Shaping a minibinder against a general stress protein

The binder covers a patch of strand, loop and helix on its target, the general stress protein FMN-binding split barrel domain-containing protein. This surface mixes nonpolar side chains, charged side chains and exposed backbone. All structures and binding effects described here are computed, and none has been measured.

Target sequence: MADEITKEDVVSKLRDASWVMMTTAGADGKLVSHPMVPQQVTDDADVWFFVSLKGGNAEALKASPQVNLSVAEAGSWLSVAAEVEFIDDRAKVDELWNKDVEGWFEGKNDPAVGLIRANSESAQFWGLPGGKMSALARIVKSRVSGDDTGGDSETMEL

Starting binder, 64 residues: SNRTPEQERDYQKARARSLKLMAEYIQAGEDGKMSDEDAAIAIAKLIIGLMANYGATPEEILAP

A model of the two together, with the target as the first chain:
């Protein structure tokens, strides 16, 4: 019997990721994905990002705020459905500001600096036991030796 | 990606800031102040932000 996937597992997976793939809808209805760098992941699996308010990504998100955030690694895969909210909060900008963002913008007072929160609505997480290729090797050996060791998949509402 | 002239100027400023930071991360890796893996991740994050915020491609960002 596999253990249930928890919200804490989703949060941990998002926090461990250096970037996520964000899927958005264009005006023509096409779904396109691009990487995004999470700035903070909350205990409710909401994700904060900086975005340029002058860019096409911001325009796409204002027109179609439903997105998917995905993380894919060997042995561990996550899909999060979320709705993006633009947030005007100078204190939060100051809190999240960091060296990488200094490359993207002309300082934290740059009027192009936008702050969004992807408000997570549901997630599906697939994991192999142990979460890595060694777990996969154990499963494969089990299939050839007759021992039974398996991985899990679970969707949860957030 | 088809930037307006204003967007192109903004992109070129951000590219210049980001390349300077990338050079700093490269130097930190060479100096042993960061692992090679951590430096590569930091550089990738700078590239990702230019892609997301200005519609740039990695090839465009890293061009001479």
């Amino acid at each position: 019997m596999a253990d249930e996937i928890t919200k804490e597992d989703v949060v941990s997976k998002l926090r461990d990721a250096s970037w996520v793939m964000m899927t958005t809808a264009g005006a023509d209805g096409k779904l396109v994905s691009h990487p995004m760098v999470p700035q903070q992941v909350t205990d409710d699996a909401d994700v904060w990002f900086f975005v340029s308010l002058k860019g096409g990504n911001a325009e796409a998100l204002k027109a179609s705020p439903q997105v998917n955030l995905s993380v894919a690694e060997a042995g561990s895969w996550l899909s999060v459905a979320a709705e993006v909210e633009f947030i005007d909060d100078r204190a939060k900008v100051d809190e999240l500001w960091n060296k990488d963002v200094e490359g993207w913008f002309e300082g934290k007072n740059d009027p192009a600096v936008g702050l969004i929160r992807a408000n997570s609505e549901s997630a599906q997480f697939w994991g192999l036991p142990g979460g890595k290729m060694s777990a996969l090797a154990r499963i494969v050996k089990s299939r050839v030796s007759g021992d039974d060791t398996g991985g899990d998949s679970e969707t949860m509402e957030l | 990606s088809n930037r307006t002239p204003e967007q192109e100027r903004d992109y070129q400023k951000a590219r210049a800031r980001s390349l300077k930071l990338m050079a700093e991360y490269i130097q930190a890796g060479e100096d042993g102040k960061m692992s090679d893996e951590d430096a590569a991740i930091a550089i990738a994050k700078l590239i990702i932000g230019l892609m997301a915020n200005y519609g740039a491609t990695p090839e465009e960002i890293l061009a001479p």

The binder's first helix lies mainly along the target stretch from K99 to E106. Its second helix meets the same stretch and also covers target W19 and P35 to V37. Each step makes one or more replacements in the running best, which at first is the starting binder.

Does S to Y at position 18 compromise recognition of the target? Yes, predicted recognition is compromised. Binder S18, in the first helix, hydrogen bonds to the backbone of target G103, whereas tyrosine finds no lasting partner. Binder R17 also stops resting against G103, which suggests that a bulky ring fits poorly this close to the target backbone.

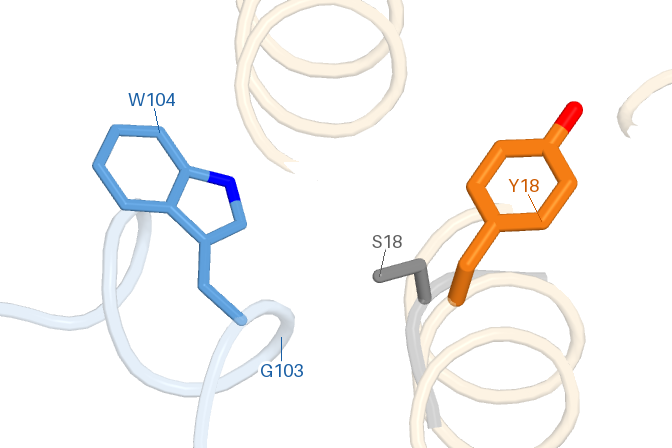
S to Y at binder position 18, with the old side chain gray, the new one orange, and target G103 and W104 blue. Dashes in these pictures mark polar contacts in a single prediction; the description keeps to bonds found in a majority of the models.

Would L to Q at position 21 strengthen how the binder grips the target? No, it weakens the modelled grip. This first-helix leucine lies against target K99, while glutamine instead hydrogen bonds to the backbone of target K99 and G103. Those bonds may not repay the loss of nonpolar contact and the cost of taking an amide out of water.

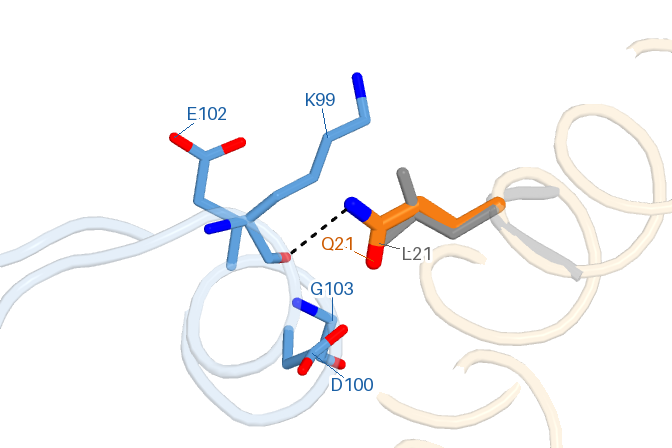
L to Q at binder position 21, with target K99, D100, E102 and G103.

Can L to I at position 46 be regarded as beneficial for engagement of the target? No, it is predicted to be inconsequential, and leucine stays. At this second-helix site, isoleucine keeps the backbone hydrogen bond to target W104 but gives up contact with target D100. New hydrogen bonds elsewhere, to target G103 and N57, may offset that loss.

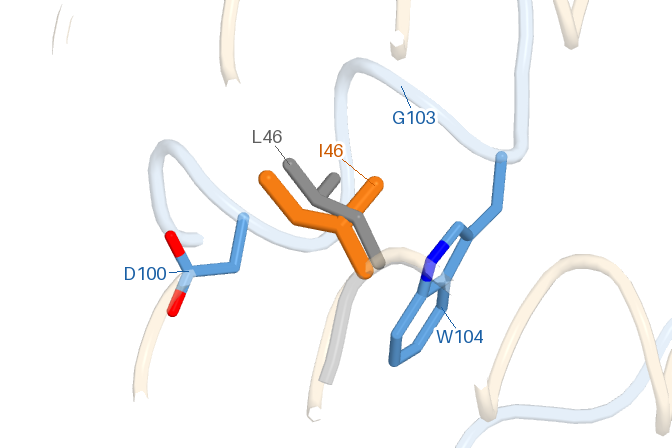
L to I at binder position 46, with target D100, G103 and W104.

Would A to Q at position 14 be considered an affinity-maturing change? No, it erodes predicted affinity. The first-helix alanine only grazes target G103 and W104, and glutamine settles against W104. However, binder L46 and Y54 lose their hydrogen bonds to W104, with Y54 turning to target S52 and G55, and binder D10 loses its salt bridge to target K54. The added bulk seems to disturb neighboring contacts.

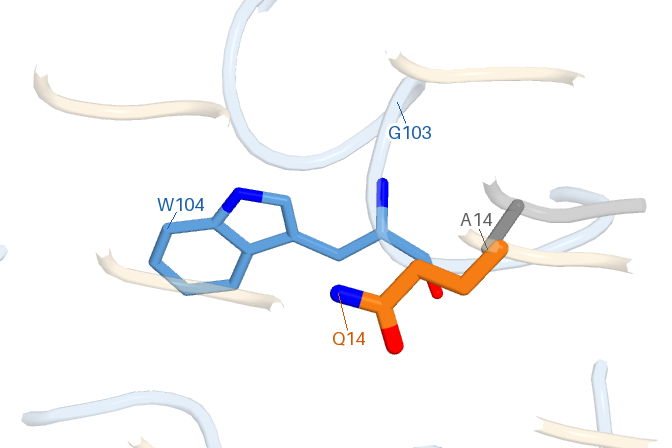
A to Q at binder position 14, with target G103 and W104.

Does Y to N at position 25 compromise recognition of the target? Yes, recognition is expected to suffer. From the first helix, tyrosine leans on target K99 and hydrogen bonds to target D100. Asparagine holds neither contact, probably because it is too short to span the gap.

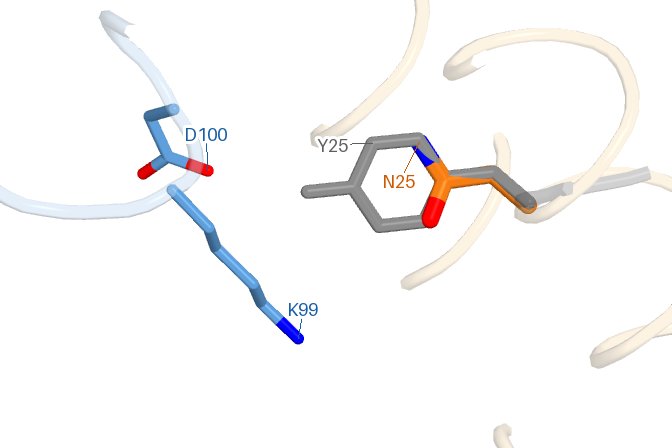
Y to N at binder position 25, with target K99 and D100.

Would I to N at position 41 strengthen how the binder grips the target? No, computed binding stays roughly where it was, and isoleucine remains. This second-helix residue just brushes target S18 and W19. Asparagine sits more firmly against W19, but that contact appears to bring little net benefit.

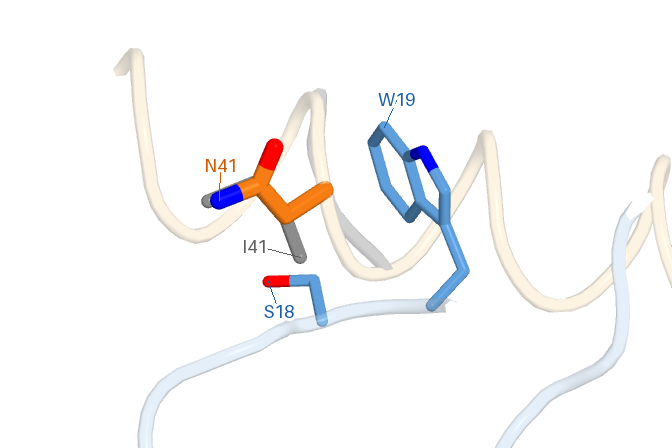
I to N at binder position 41, with target S18 and W19.

Can Q to W at position 7, K to L at position 45 and L to T at position 46 together be regarded as beneficial for engagement? No, they are predicted to be highly detrimental. Beforehand, binder Q7 skims target K54, binder K45 lies against target S18, V37 and D100, and binder L46 also meets D100. The variant cannot be placed reliably on the target, so its contacts are unknown and no single replacement can be blamed.

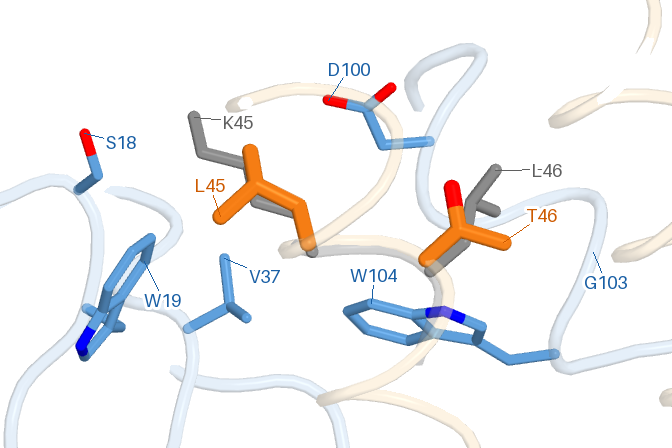
K to L at binder position 45 and L to T at position 46, with target S18, W19, V37, D100, G103 and W104.

Would I to V at position 41, K to P at position 45 and L to M at position 46 be considered an affinity-maturing set? No, predicted affinity falls steeply. Binder I41 is peripheral, but K45 and L46 both bond through their backbones to target W104. No dependable arrangement emerges for the variant. Proline lacks a backbone amide hydrogen and could distort the second helix, though its effect is not isolated here.

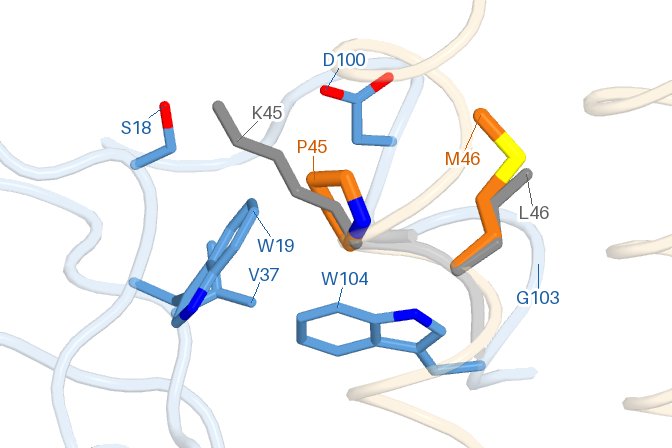
K to P at binder position 45 and L to M at position 46, with target S18, W19, V37, D100, G103 and W104.

Does A to L at position 14 compromise recognition of the target? Yes, modelled recognition is poorer. Leucine presses against target W104 and F105, going well beyond alanine's light touch. Despite some gains elsewhere, binder R17 loses its packing with target F105 and E106, and binder Y54 loses its bond to the W104 backbone. Both larger residues tried here cost that bond, suggesting that this site suits a small side chain.

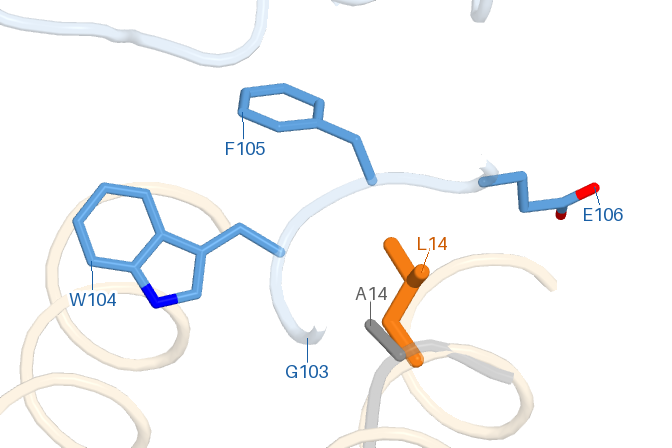
A to L at binder position 14, with target G103, W104, F105 and E106.

Would L to I at position 21, I to R at position 26 and A to V at position 52 strengthen the binder's grip? Yes, they strengthen predicted binding, and all three enter the running best. Binder I21 keeps contact with target K99 and adds target E102. In the second helix, V52 rests on target H34 and makes a backbone hydrogen bond to target N57, where alanine made only glancing contacts. Position 26 has no steady partner before or after. The added packing plausibly outweighs lost contacts with target P35, M36 and K54, but the credit belongs to the set.

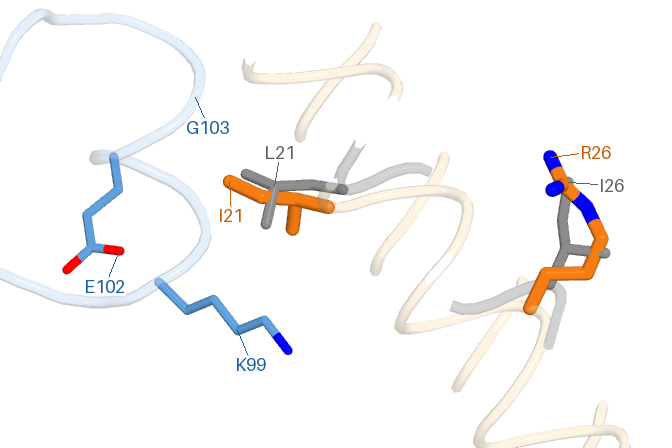
L to I at binder position 21 and I to R at position 26, with target K99, E102 and G103.

Can R to A at position 17, I to M at position 21 and L to F at position 50 be regarded as beneficial for engagement? No, the computed effect is severely detrimental. Binder R17 hydrogen bonds to the backbone of target E102 and F105 and forms a salt bridge with target E106, all of which alanine forfeits. Methionine keeps target K99 but loses E102, position 50 stays marginal, and binder E24 loses its salt bridge to K99. Removing arginine is a likely contributor, though it is not tested alone.

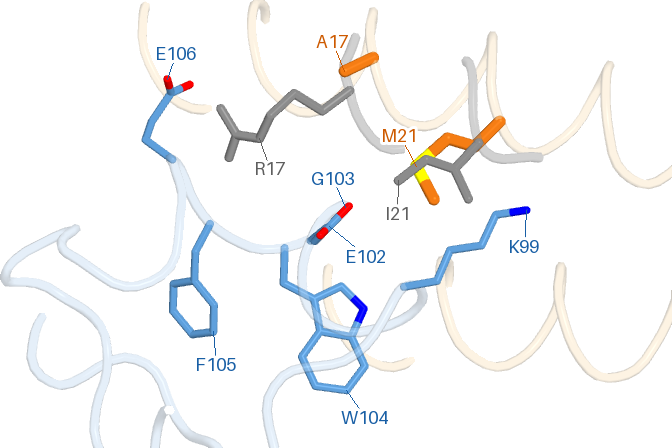
R to A at binder position 17 and I to M at position 21, with target K99 and E102 through E106.

Would R to E at position 17, V to I at position 52 and Y to F at position 54 be considered affinity-maturing? No, they erode expected affinity. Glutamate loses arginine's hydrogen bonds and puts a negative charge near target E102. Binder I52 touches target H34 and N57 without the backbone bond, and F54, lacking a hydroxyl, no longer bonds to target W104. Charge repulsion and the missing bonds may both matter.

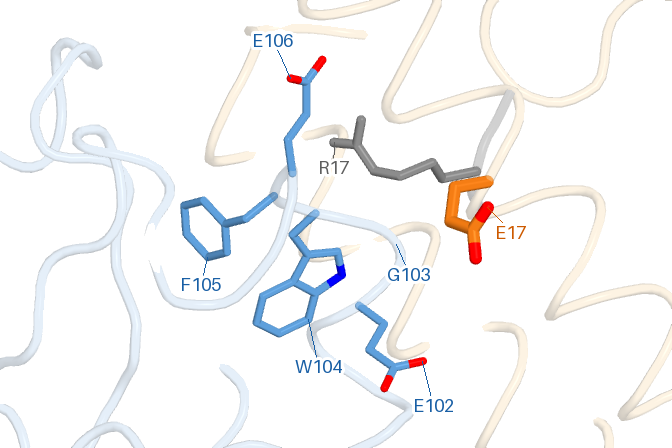
R to E at binder position 17, with target E102 through E106.

Do A to S at position 42, G to L at position 49 and Y to R at position 54 compromise recognition? Yes, these second-helix replacements are predicted to impair it. Position 42 still only skirts target D100, L49 makes fuller contact with target W104 than glycine does, and R54 preserves the bond to the W104 backbone. Other contacts appear, while binder I48 loses target V37 and binder N53 loses its bond to target S52. This mixed exchange does not clearly explain the decline.

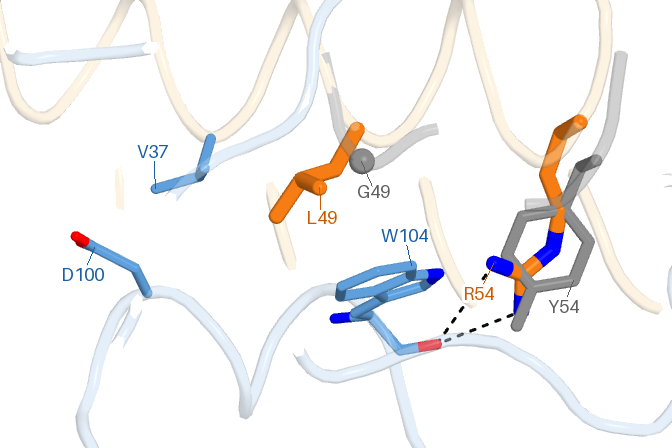
G to L at binder position 49 and Y to R at position 54, with target V37, D100 and W104.

Would R to Y at position 17, L to D at position 46 and I to E at position 48 strengthen the grip? No, the predicted grip is far weaker, and the variant's placement is too uncertain to read. In the running best, binder R17 bonds to target backbone, L46 meets target D100, and I48 nestles among target W19, P35 and V37. Putting one acid beside D100 and another on a nonpolar patch is probably unfavorable, as is losing arginine.

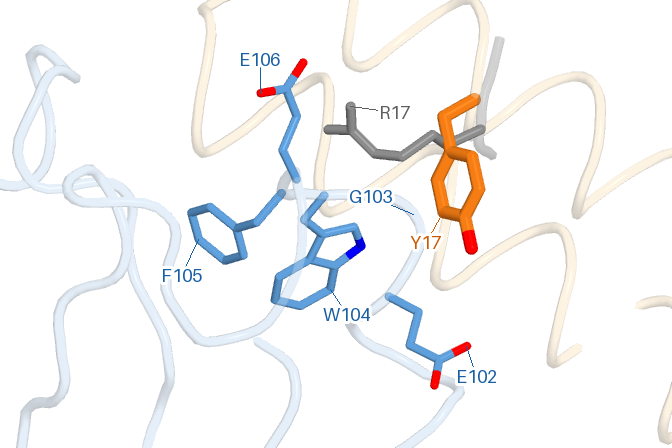
R to Y at binder position 17, with target E102 through E106.

Can E to W at position 24, K to L at position 45 and V to T at position 52 be regarded as beneficial for engagement? No, they are expected to be strongly detrimental. They remove the charge that pairs with target K99, shorten the side chain lying across target S18 and V37, and add polarity beside target H34. With no trustworthy model of the new complex, these remain only possible causes.

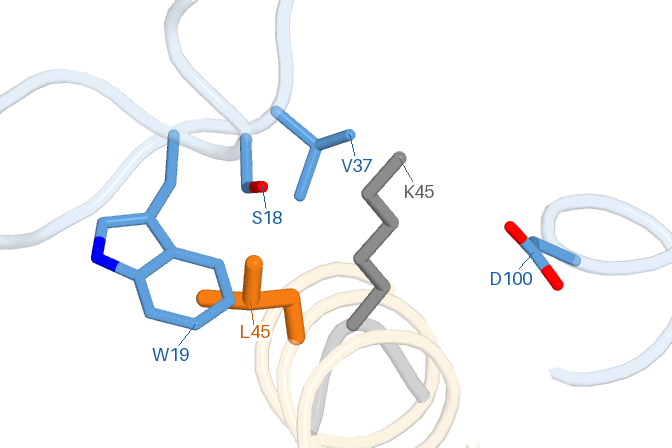
K to L at binder position 45, with the variant laid onto the earlier design's pose beside target S18, W19, V37 and D100.

Would E to K at position 37 be considered an affinity-maturing change? Yes, it matures predicted affinity and joins the running best. Neither residue at this second-helix site makes lasting contact with the target. Elsewhere, binder R17 loses its salt bridge to target E106, and binder E24 loses its packing against target K99 while keeping their salt bridge. The contacts do not explain the gain, although a longer-range charge effect is possible.

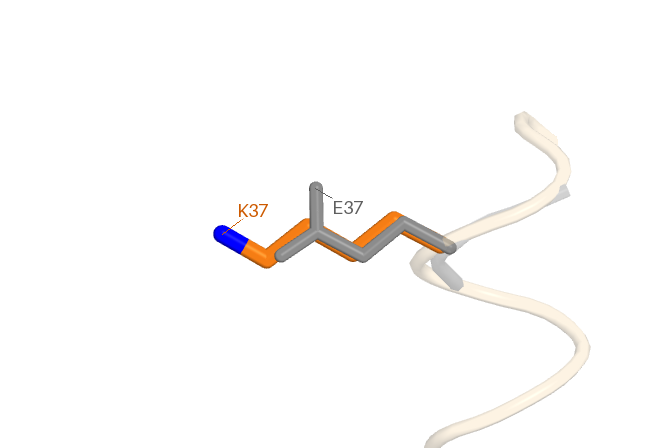
E to K at binder position 37, with no target residue near enough to be drawn.

The best design overall carries L to I at position 21, I to R at position 26, E to K at position 37 and A to V at position 52. It is predicted to bind better than the start, and its interface is modelled with confidence.

Final binder: SNRTPEQERDYQKARARSLKIMAEYRQAGEDGKMSDKDAAIAIAKLIIGLMVNYGATPEEILAP

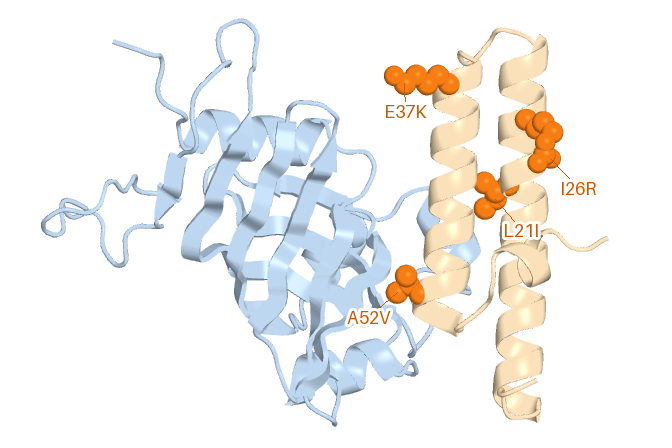
The whole final complex, with the target pale blue, the binder pale orange and the side chains that differ from the start as orange spheres.

The predictions favor a first helix that follows target K99 to E106 closely. That means arginine at position 17 to bond with exposed backbone, small residues at 14 and 18, a branched nonpolar residue at 21, glutamate at 24 to pair with target K99, and tyrosine at 25 to reach target D100.

On the second helix, they favor keeping K45 across target S18 and V37, leucine or isoleucine at 46, nonpolar I48 on the patch around target W19, and hydrogen bonds from N53 and Y54 to target backbone. Valine at 52 and, away from the interface, lysine at 37 also feature. The evidence for positions 17, 24, 45, 48, 52 and 54 comes from combined replacements, and that for 53 from contacts alone. The predictions discourage bulk at 14 or 18, glutamine at 21 and a short side chain at 25, and, more tentatively, proline at 45 or acids at 17, 46 and 48.